The binder covers a patch of Proline-rich protein 6 where short helices, rich in acidic and amide side chains, border a largely hydrophobic stretch of strands and a neighbouring loop. It is a nanobody of 121 residues, numbered sequentially rather than by an antibody convention.

Target sequence: MSTMSKLVEKKGSCHCGRVRFTVDLPTEVTVVDCNCSICQRKGGPHLIVSQSRFRLDPESDQFLTKYQFGTKTAQHFFCNVCGVHPFSIPRSNPDGWDLHVGCLEDVGDIQITVEPFDGQNWEQQRSLAHLSSES

Starting nanobody: QVQLVESGGGLVQAGGSLRLSCAASGFISDISALAWYRQAPGKEREWVAAIFVNIELIRYADSVKGRFTISRDNAKNTVYLQMNSLKPEDTAVYYCNVYAKVGGEPYGDYWGQGTQVTVSA

Folding the sequences together gives this model.
């Protein structure tokens, strides 16, 4: 008897291809549409995954720059050649990865549900910890 | 030529601890990433922990988070894995992995030969 909870491997990158990663995803995911100041500037929804599902290509490290502001809880990473933000370590899930959905490849077989998150009113929001707790 | 040599493996009772070391011989001029992987019999090799040097990030697999600690000693070109609260499912050959620039060559991926860790119930 098989289960339907298998994971599929997807690739992702910045625009120039210097920052590369892989991620294991279920065929149905919930992505977050956050309205905080940095998310508004990045644009587009993002996908929170547990750290065991995400693998950064080690050679990409040299092309990444880390940006932090405010409390410096979240860690935002961008390609220092093309400027794209492919992922972050979000305040909501410091033990996970937050992937920019626009940087994922070949996701047409993934069912995506978008949920808004009111990051401008962070202290009143529900925890998102469950999105990074699955192995 | 660079050679990575793991040590510190062995047999330990569940709940015990081991400290793995990975020493690099040769001239390493720049390290981008350091990692530990493991491979249990009949299973695929899996990532355990990593240090991404430039972005200053340390990450652990969910199965070891809170129990294992990766660290490095730049002066000795050595990476460590402190393994606490060991469980039988941690039994595997552990490999160190370094992504580095060696002797003026471009960045390359270097692997050790592995050290056996066996955790008995």
């Amino acid at each position: 008897m098989s289960t339907m909870s298998k994971l599929v491997e997807k690739k992702g990158s910045c625009h120039c291809g210097r920052v590369r990663f892989t991620v294991d995803l279920p065929t149905e995911v919930t992505v977050v549409d956050c309205n905080c100041s940095i998310c508004q500037r990045k644009g587009g929804p993002h996908l929170i995954v547990s750290q065991s599902r995400f693998r950064l290509d080690p050679e990409s490290d040299q092309f990444l720059t880390k940006y932090q502001f405010g409390t410096k809880t979240a860690q935002h990473f961008f390609c220092n050649v093309c400027g794209v933000h492919p992922f972050s370590i979000p305040r909501s899930n410091p033990d996970g990865w937050d992937l920019h959905v626009g940087c994922l490849e070949d996701v047409g077989d993934i069912q995506i549900t978008v949920e808004p998150f009111d990051g401008q009113n962070w202290e009143q929001q529900r925890s998102l910890a469950h999105l990074s707790s699955e192995s | 030529q660079v050679q990575l040599v793991e040590s510190g493996g062995g047999l330990v009772q569940a709940g015990g601890s081991l400290r793995l070391s990975c020493a690099a011989s040769g001239f390493i001029s720049d390290i981008s990433a350091l990692a530990w992987y493991r491979q249990a019999p009949g299973k695929e090799r899996e990532w355990v922990a990593a240090i991404f040097v430039n972005i200053e990030l340390i990450r652990y697999a969910d199965s070891v988070k809170g129990r294992f600690t990766i660290s490095r000693d730049n002066a000795k070109n050595t990476v460590y894995l402190q393994m606490n609260s060991l469980k039988p499912e941690d039994t595997a050959v552990y490999y160190c992995n370094v992504y580095a620039k060696v002797g003026g060559e471009p960045y390359g991926d270097y692997w050790g030969q592995g050290t056996q860790v066996t955790v008995s119930a």

All structures and effects on binding are computed, and none has been measured.

At the start, the binder's CDR2 lies across the strands. F52 touches target L56 and D61, I55 rests on target L64 and F77, and L57 meets target W97. Binder N54 hydrogen-bonds to target D61 and L64, while binder R59 reaches the loop backbone at target P94 and G96. CDR1 and CDR3 face the helical stretch from target P58 to Q62. Each step edits the baseline, the best design so far.

The first step is S32L + Y99F + D109H, which is predicted to bind better than the start. In CDR1, S32 hydrogen-bonds to target D61 and the backbone of P58; leucine gives up those bonds and lies against target Q62. In CDR3, F99 keeps the tyrosine's contacts with target P58 and E59, and H109 grazes P58. Binder W47 gains contact with target Q51, while binder Y60 and Y107 lose their holds on target Q51 and Q62, respectively. Nonpolar packing may suit this helix, though no edit can be credited alone. All three enter the baseline.

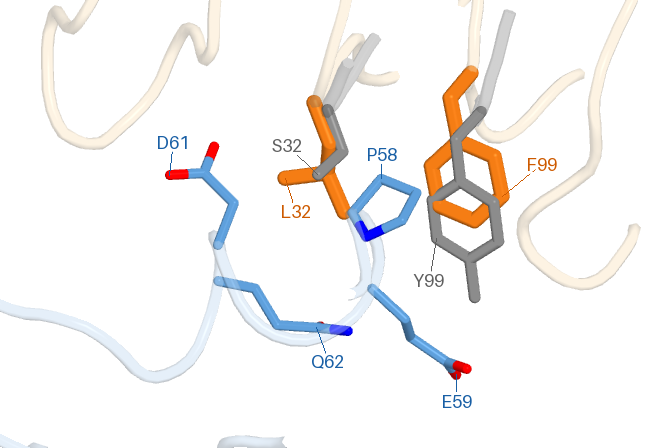
S32L + Y99F near target P58, E59, D61 and Q62, with old side chains gray, new ones orange and target residues blue. Throughout, dashed lines are the polar contacts of just the one model drawn; some don't hold up in repeat predictions, and the text doesn't count them.

Binding under L32F + F52L + V53S + Y107D is predicted to be severely impaired. The variant has no reliable placement on the target, so its contacts cannot be read. Plausibly, phenylalanine crowds target Q62, or leucine cannot replace the ring of F52 against target L56. V53 and Y107 only brush the target beforehand. The baseline stays.

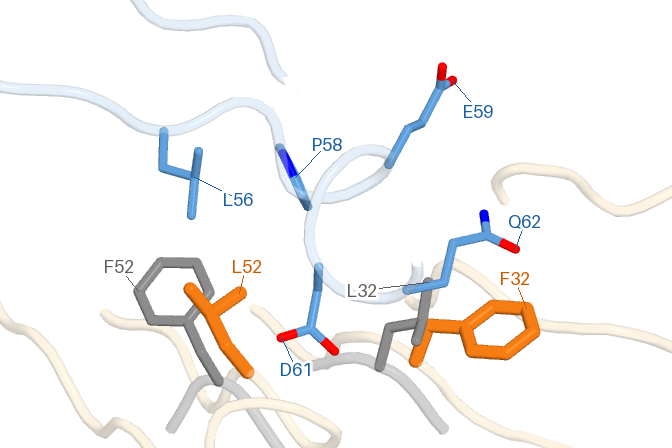
L32F + F52L near target L56, P58, D61 and Q62.

L32I + F99R makes predicted binding far weaker, leaving the pose uncertain, and is dropped. Isoleucine branches closer to the backbone than leucine and may fit target Q62 differently. Arginine might seem a partner for target E59, but it removes the flat ring that covers target P58.

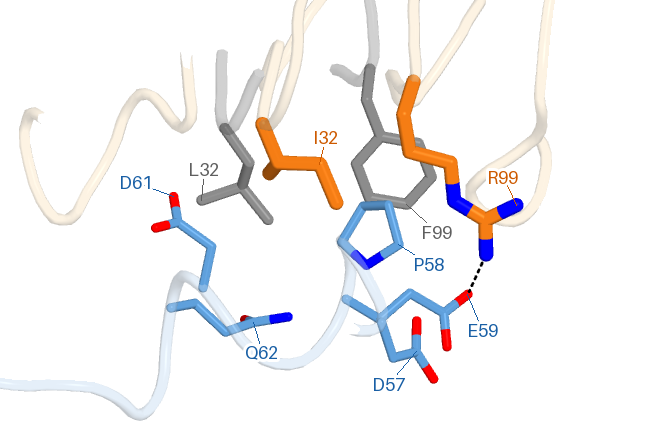
L32I + F99R near target P58, E59 and Q62.

For the F52R + V53Y + F99D variant, modelled binding deteriorates sharply, and no dependable pose emerges. Two rings that lie on nonpolar target residues, L56 and P58, become charged side chains, and the aspartate could also repel target E59. Tyrosine adds bulk near target D61. None is kept.

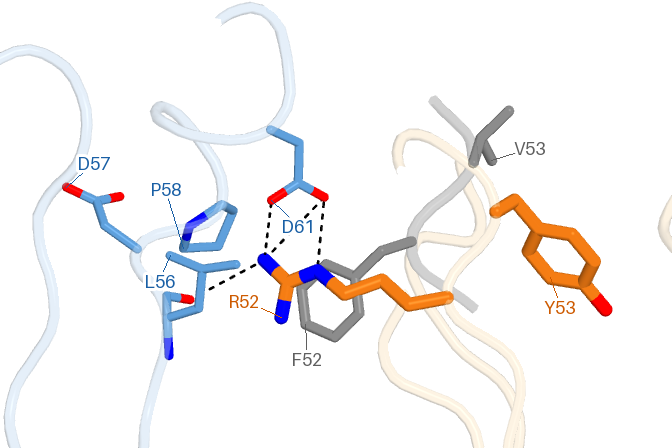
F52R + V53Y near target L56, P58 and D61.

The predicted effect of A100L + V102A is improved binding. Neither CDR3 position touches the target steadily before or after, but K101, between them, now lies against target Q62. The pair may act indirectly by adjusting the shape of the loop. Both join the baseline.

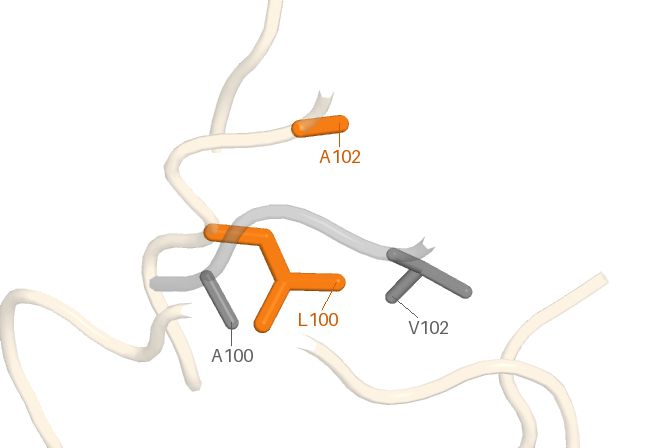
A100L + V102A, with no target residue near enough to be drawn.

Relative to that baseline, F52M + N54I is expected to bind far worse, with no trustworthy pose, and is set aside. The side chain of binder N54 hydrogen-bonds to the backbone of target D61 and L64, which isoleucine cannot do. Methionine stays hydrophobic but offers target L56 a flexible chain in place of a rigid ring. Either loss could matter.

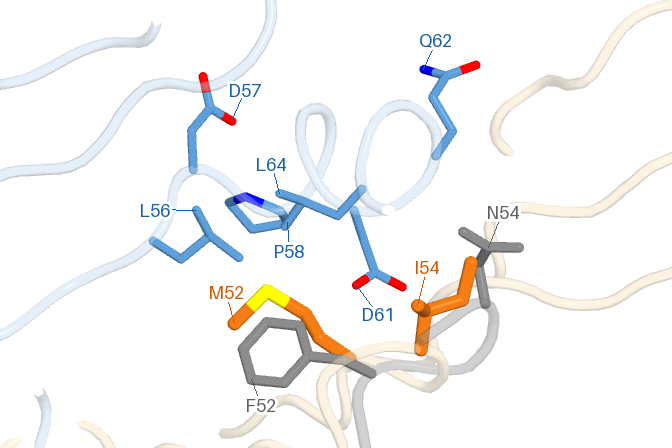
F52M + N54I near target L56, D61 and L64.

Binding under L34M + F99Y is expected to improve. The restored tyrosine still covers target P58 and E59 and now hydrogen-bonds to E59, as does the backbone of binder A102. These bonds are a plausible source of the gain, although an indirect effect of CDR1 position 34, which has no steady target contact in either form, cannot be excluded. Both edits are carried forward.

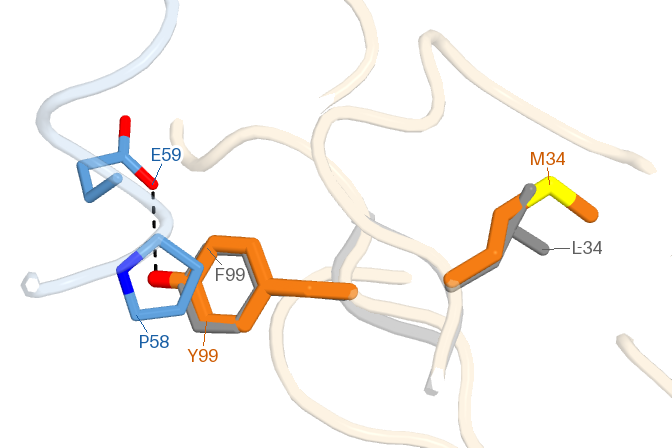
L34M + F99Y, with target P58 and E59.

I55V + Y99F makes predicted binding weaker. Valine retains the backbone bonds to target D61 and K66 and still touches target L64 and F77, though with one carbon fewer it may fill the space less well. The bonds from binder Y99 and A102 to target E59 disappear. New contacts from binder F52 and V53 to target D61 apparently do not compensate, and the baseline stands.

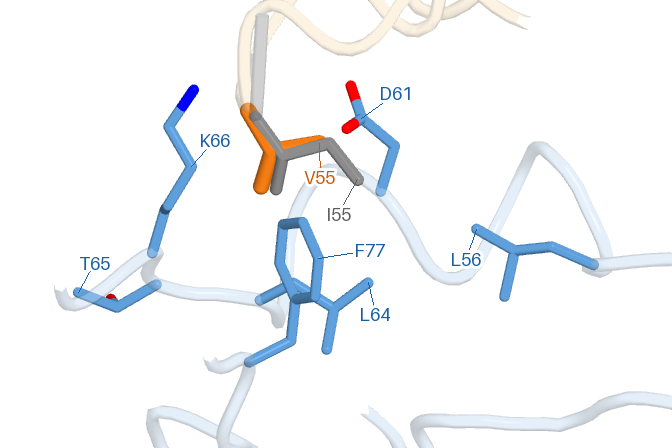
I55V near target D61, L64, K66 and F77.

For the L57F + K101L variant, computed binding deteriorates greatly, and its placement becomes unreliable. Binder L57 sits against target F77 and W97, where a phenyl ring may be too bulky. Leucine at 101 cannot make the lysine's hydrogen bond to target Q62. Neither edit is retained.

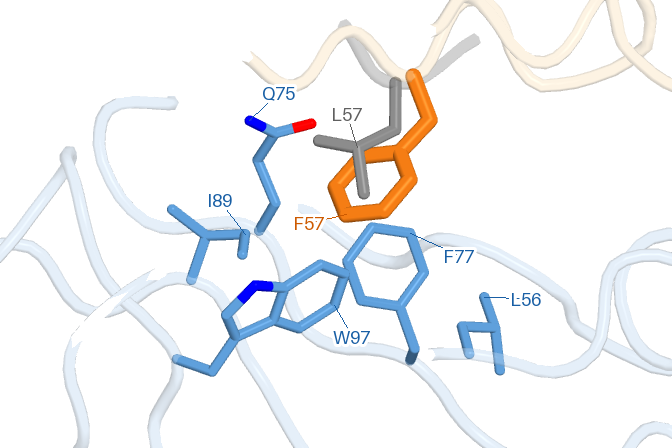
L57F, laid onto the earlier design's pose, near target F77, I89 and W97.

The computed effect of S29L + Y99F + K101R + Y107H is stronger binding. The contacts do not explain it: binder positions 99 and 102 lose their bonds to target E59, and R101 gives up the lysine's hold on target Q62. H107 only skims Q62, and L29 in CDR1 has no steady partner. F99 still covers target P58 and E59, suggesting that the ring matters more than the hydroxyl. All four edits pass into the baseline.

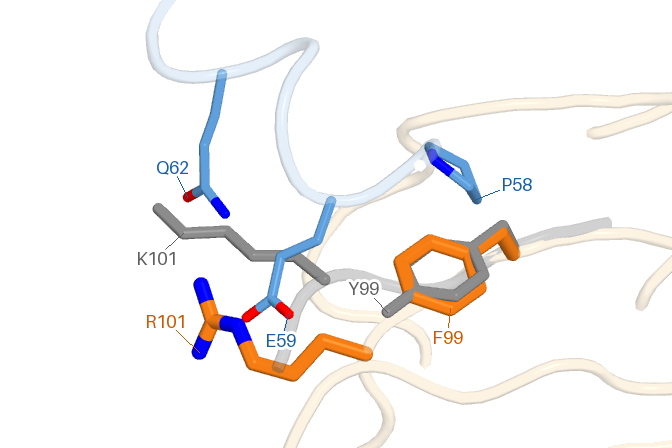
Y99F + K101R, with target P58, E59 and Q62.

Relative to this baseline, L32T + A33W + F52L is predicted to bind far worse and has no settled pose. Threonine shortens the side chain lying on target E59 and Q62, while leucine removes a ring from target L56 and P58. A33 just reaches target P58, and there may be no room for tryptophan. The edits are discarded.

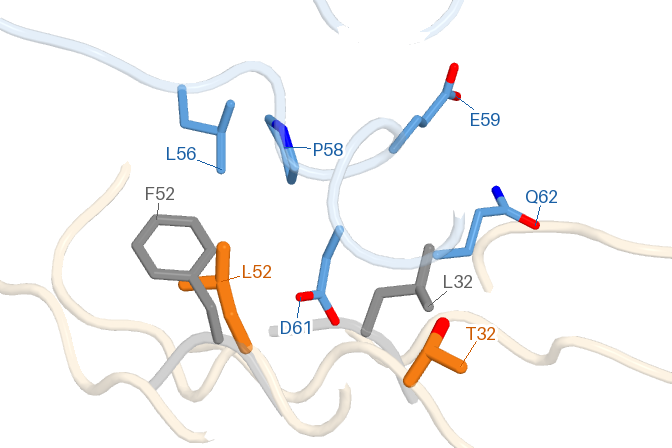
L32T + F52L near target L56, P58, E59 and Q62.

Binding under F52T + F99H is predicted to be greatly impaired, again without a credible pose. The two phenylalanines share target P58, and aromatic faces pack well against proline. Small threonine and the more polar histidine would probably cover it less effectively. The baseline is unchanged.

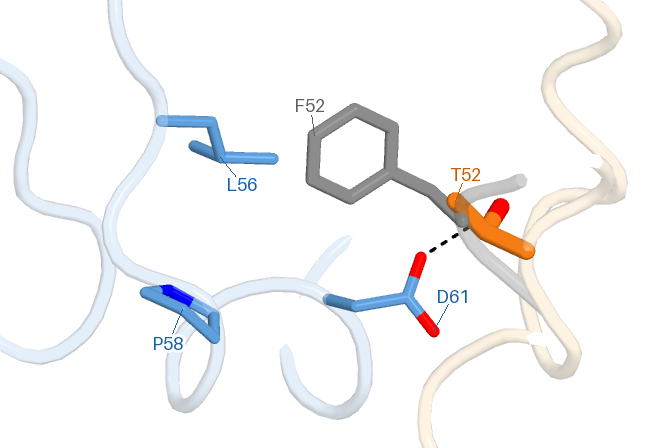
F52T near target L56, P58 and D61.

L32S + F99Y makes predicted binding far weaker, though here the contacts can still be read. Serine loses the leucine's packing on target E59 and Q62 and only brushes P58 and D61. Binder Y99 regains its bond to target E59, and R101 bonds to target Q62, yet the design fares poorly. Because tyrosine at 99 has featured in an earlier gain, losing L32 is the likelier cause. Both edits are dropped.

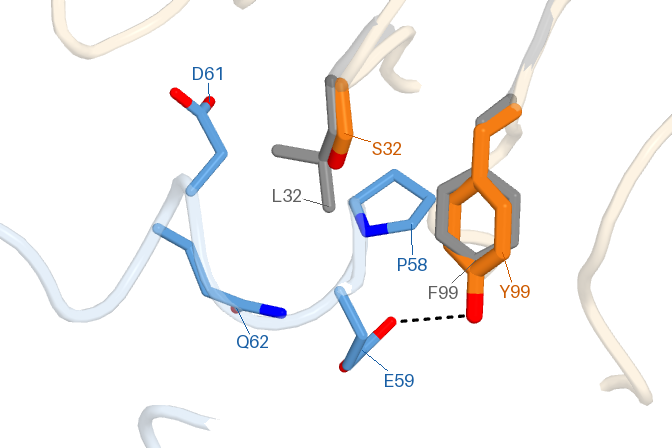
L32S + F99Y near target P58, E59, D61 and Q62.

For the R59N + F99R variant, binding is expected to deteriorate severely, and the pose is indeterminate. Binder R59 lies along target Q51, D95 and W97, hydrogen-bonding to Q51 and to the backbone of P94, D95 and G96. Asparagine is likely too short to span this network. Position 99 also loses its ring, so the blame cannot be apportioned. Neither is kept.

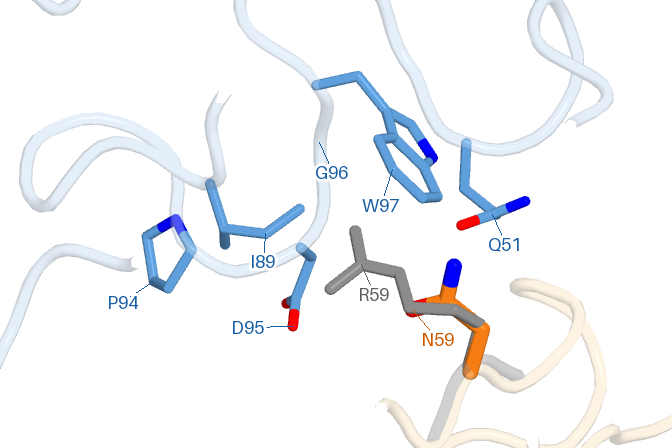
R59N, laid onto the earlier design's pose, near target Q51, P94, D95, G96 and W97.

The predicted effect of L32N + I55Y + L57V + F99V is much weaker binding, with no convincing placement. Tyrosine may overfill the space at target L64 and F77, while valine at 57 may fall short of target I89 and W97. The other two edits reduce nonpolar cover on the target helix. The baseline stays.

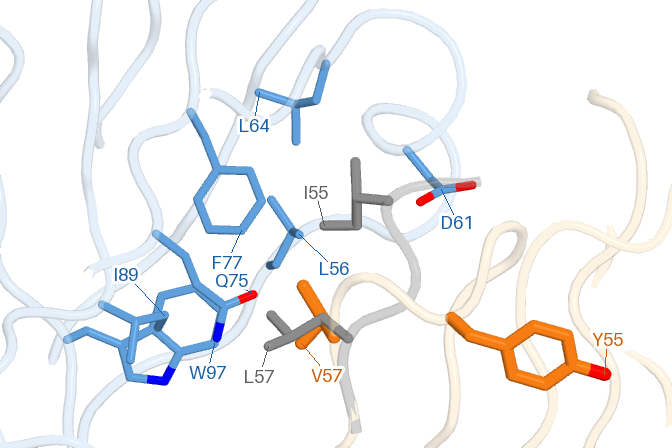
I55Y + L57V, laid onto the earlier design's pose, near target L64, F77, I89 and W97.

The best design is therefore the one from the tenth step, which has a confidently modelled interface and is predicted to bind far better than the start. It carries S29L + S32L + L34M + Y99F + A100L + K101R + V102A + Y107H + D109H.

Final nanobody: QVQLVESGGGLVQAGGSLRLSCAASGFILDILAMAWYRQAPGKEREWVAAIFVNIELIRYADSVKGRFTISRDNAKNTVYLQMNSLKPEDTAVYYCNVFLRAGGEPHGHYWGQGTQVTVSA

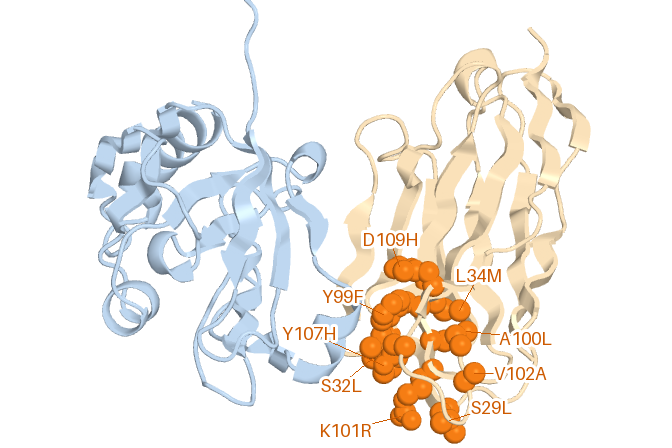
The final complex, with the target pale blue, the binder pale orange and side chains that differ from the start shown as orange spheres.

The predictions favor nonpolar cover for the target helix: leucine at binder position 32 against target E59 and Q62, phenylalanine at 52 against target L56 and P58, and phenylalanine or tyrosine at 99 against target P58 and E59. On the strands, they favor medium-sized aliphatic side chains, with binder I55 on target L64 and F77 and binder L57 on target I89 and W97. The polar anchors to preserve are binder N54 at target D61 and L64, binder R59 along the target loop, and binder K65 in its salt bridge with target D95.

Since every step combines edits, these preferences are inferences. They argue against replacing the ring at binder position 52, putting charge at 99, shrinking 32 or resizing 55 and 57. Extra hydrogen bonds do not reliably improve predicted binding, and the gains come from leaving CDR2 intact while adjusting CDR1 and CDR3.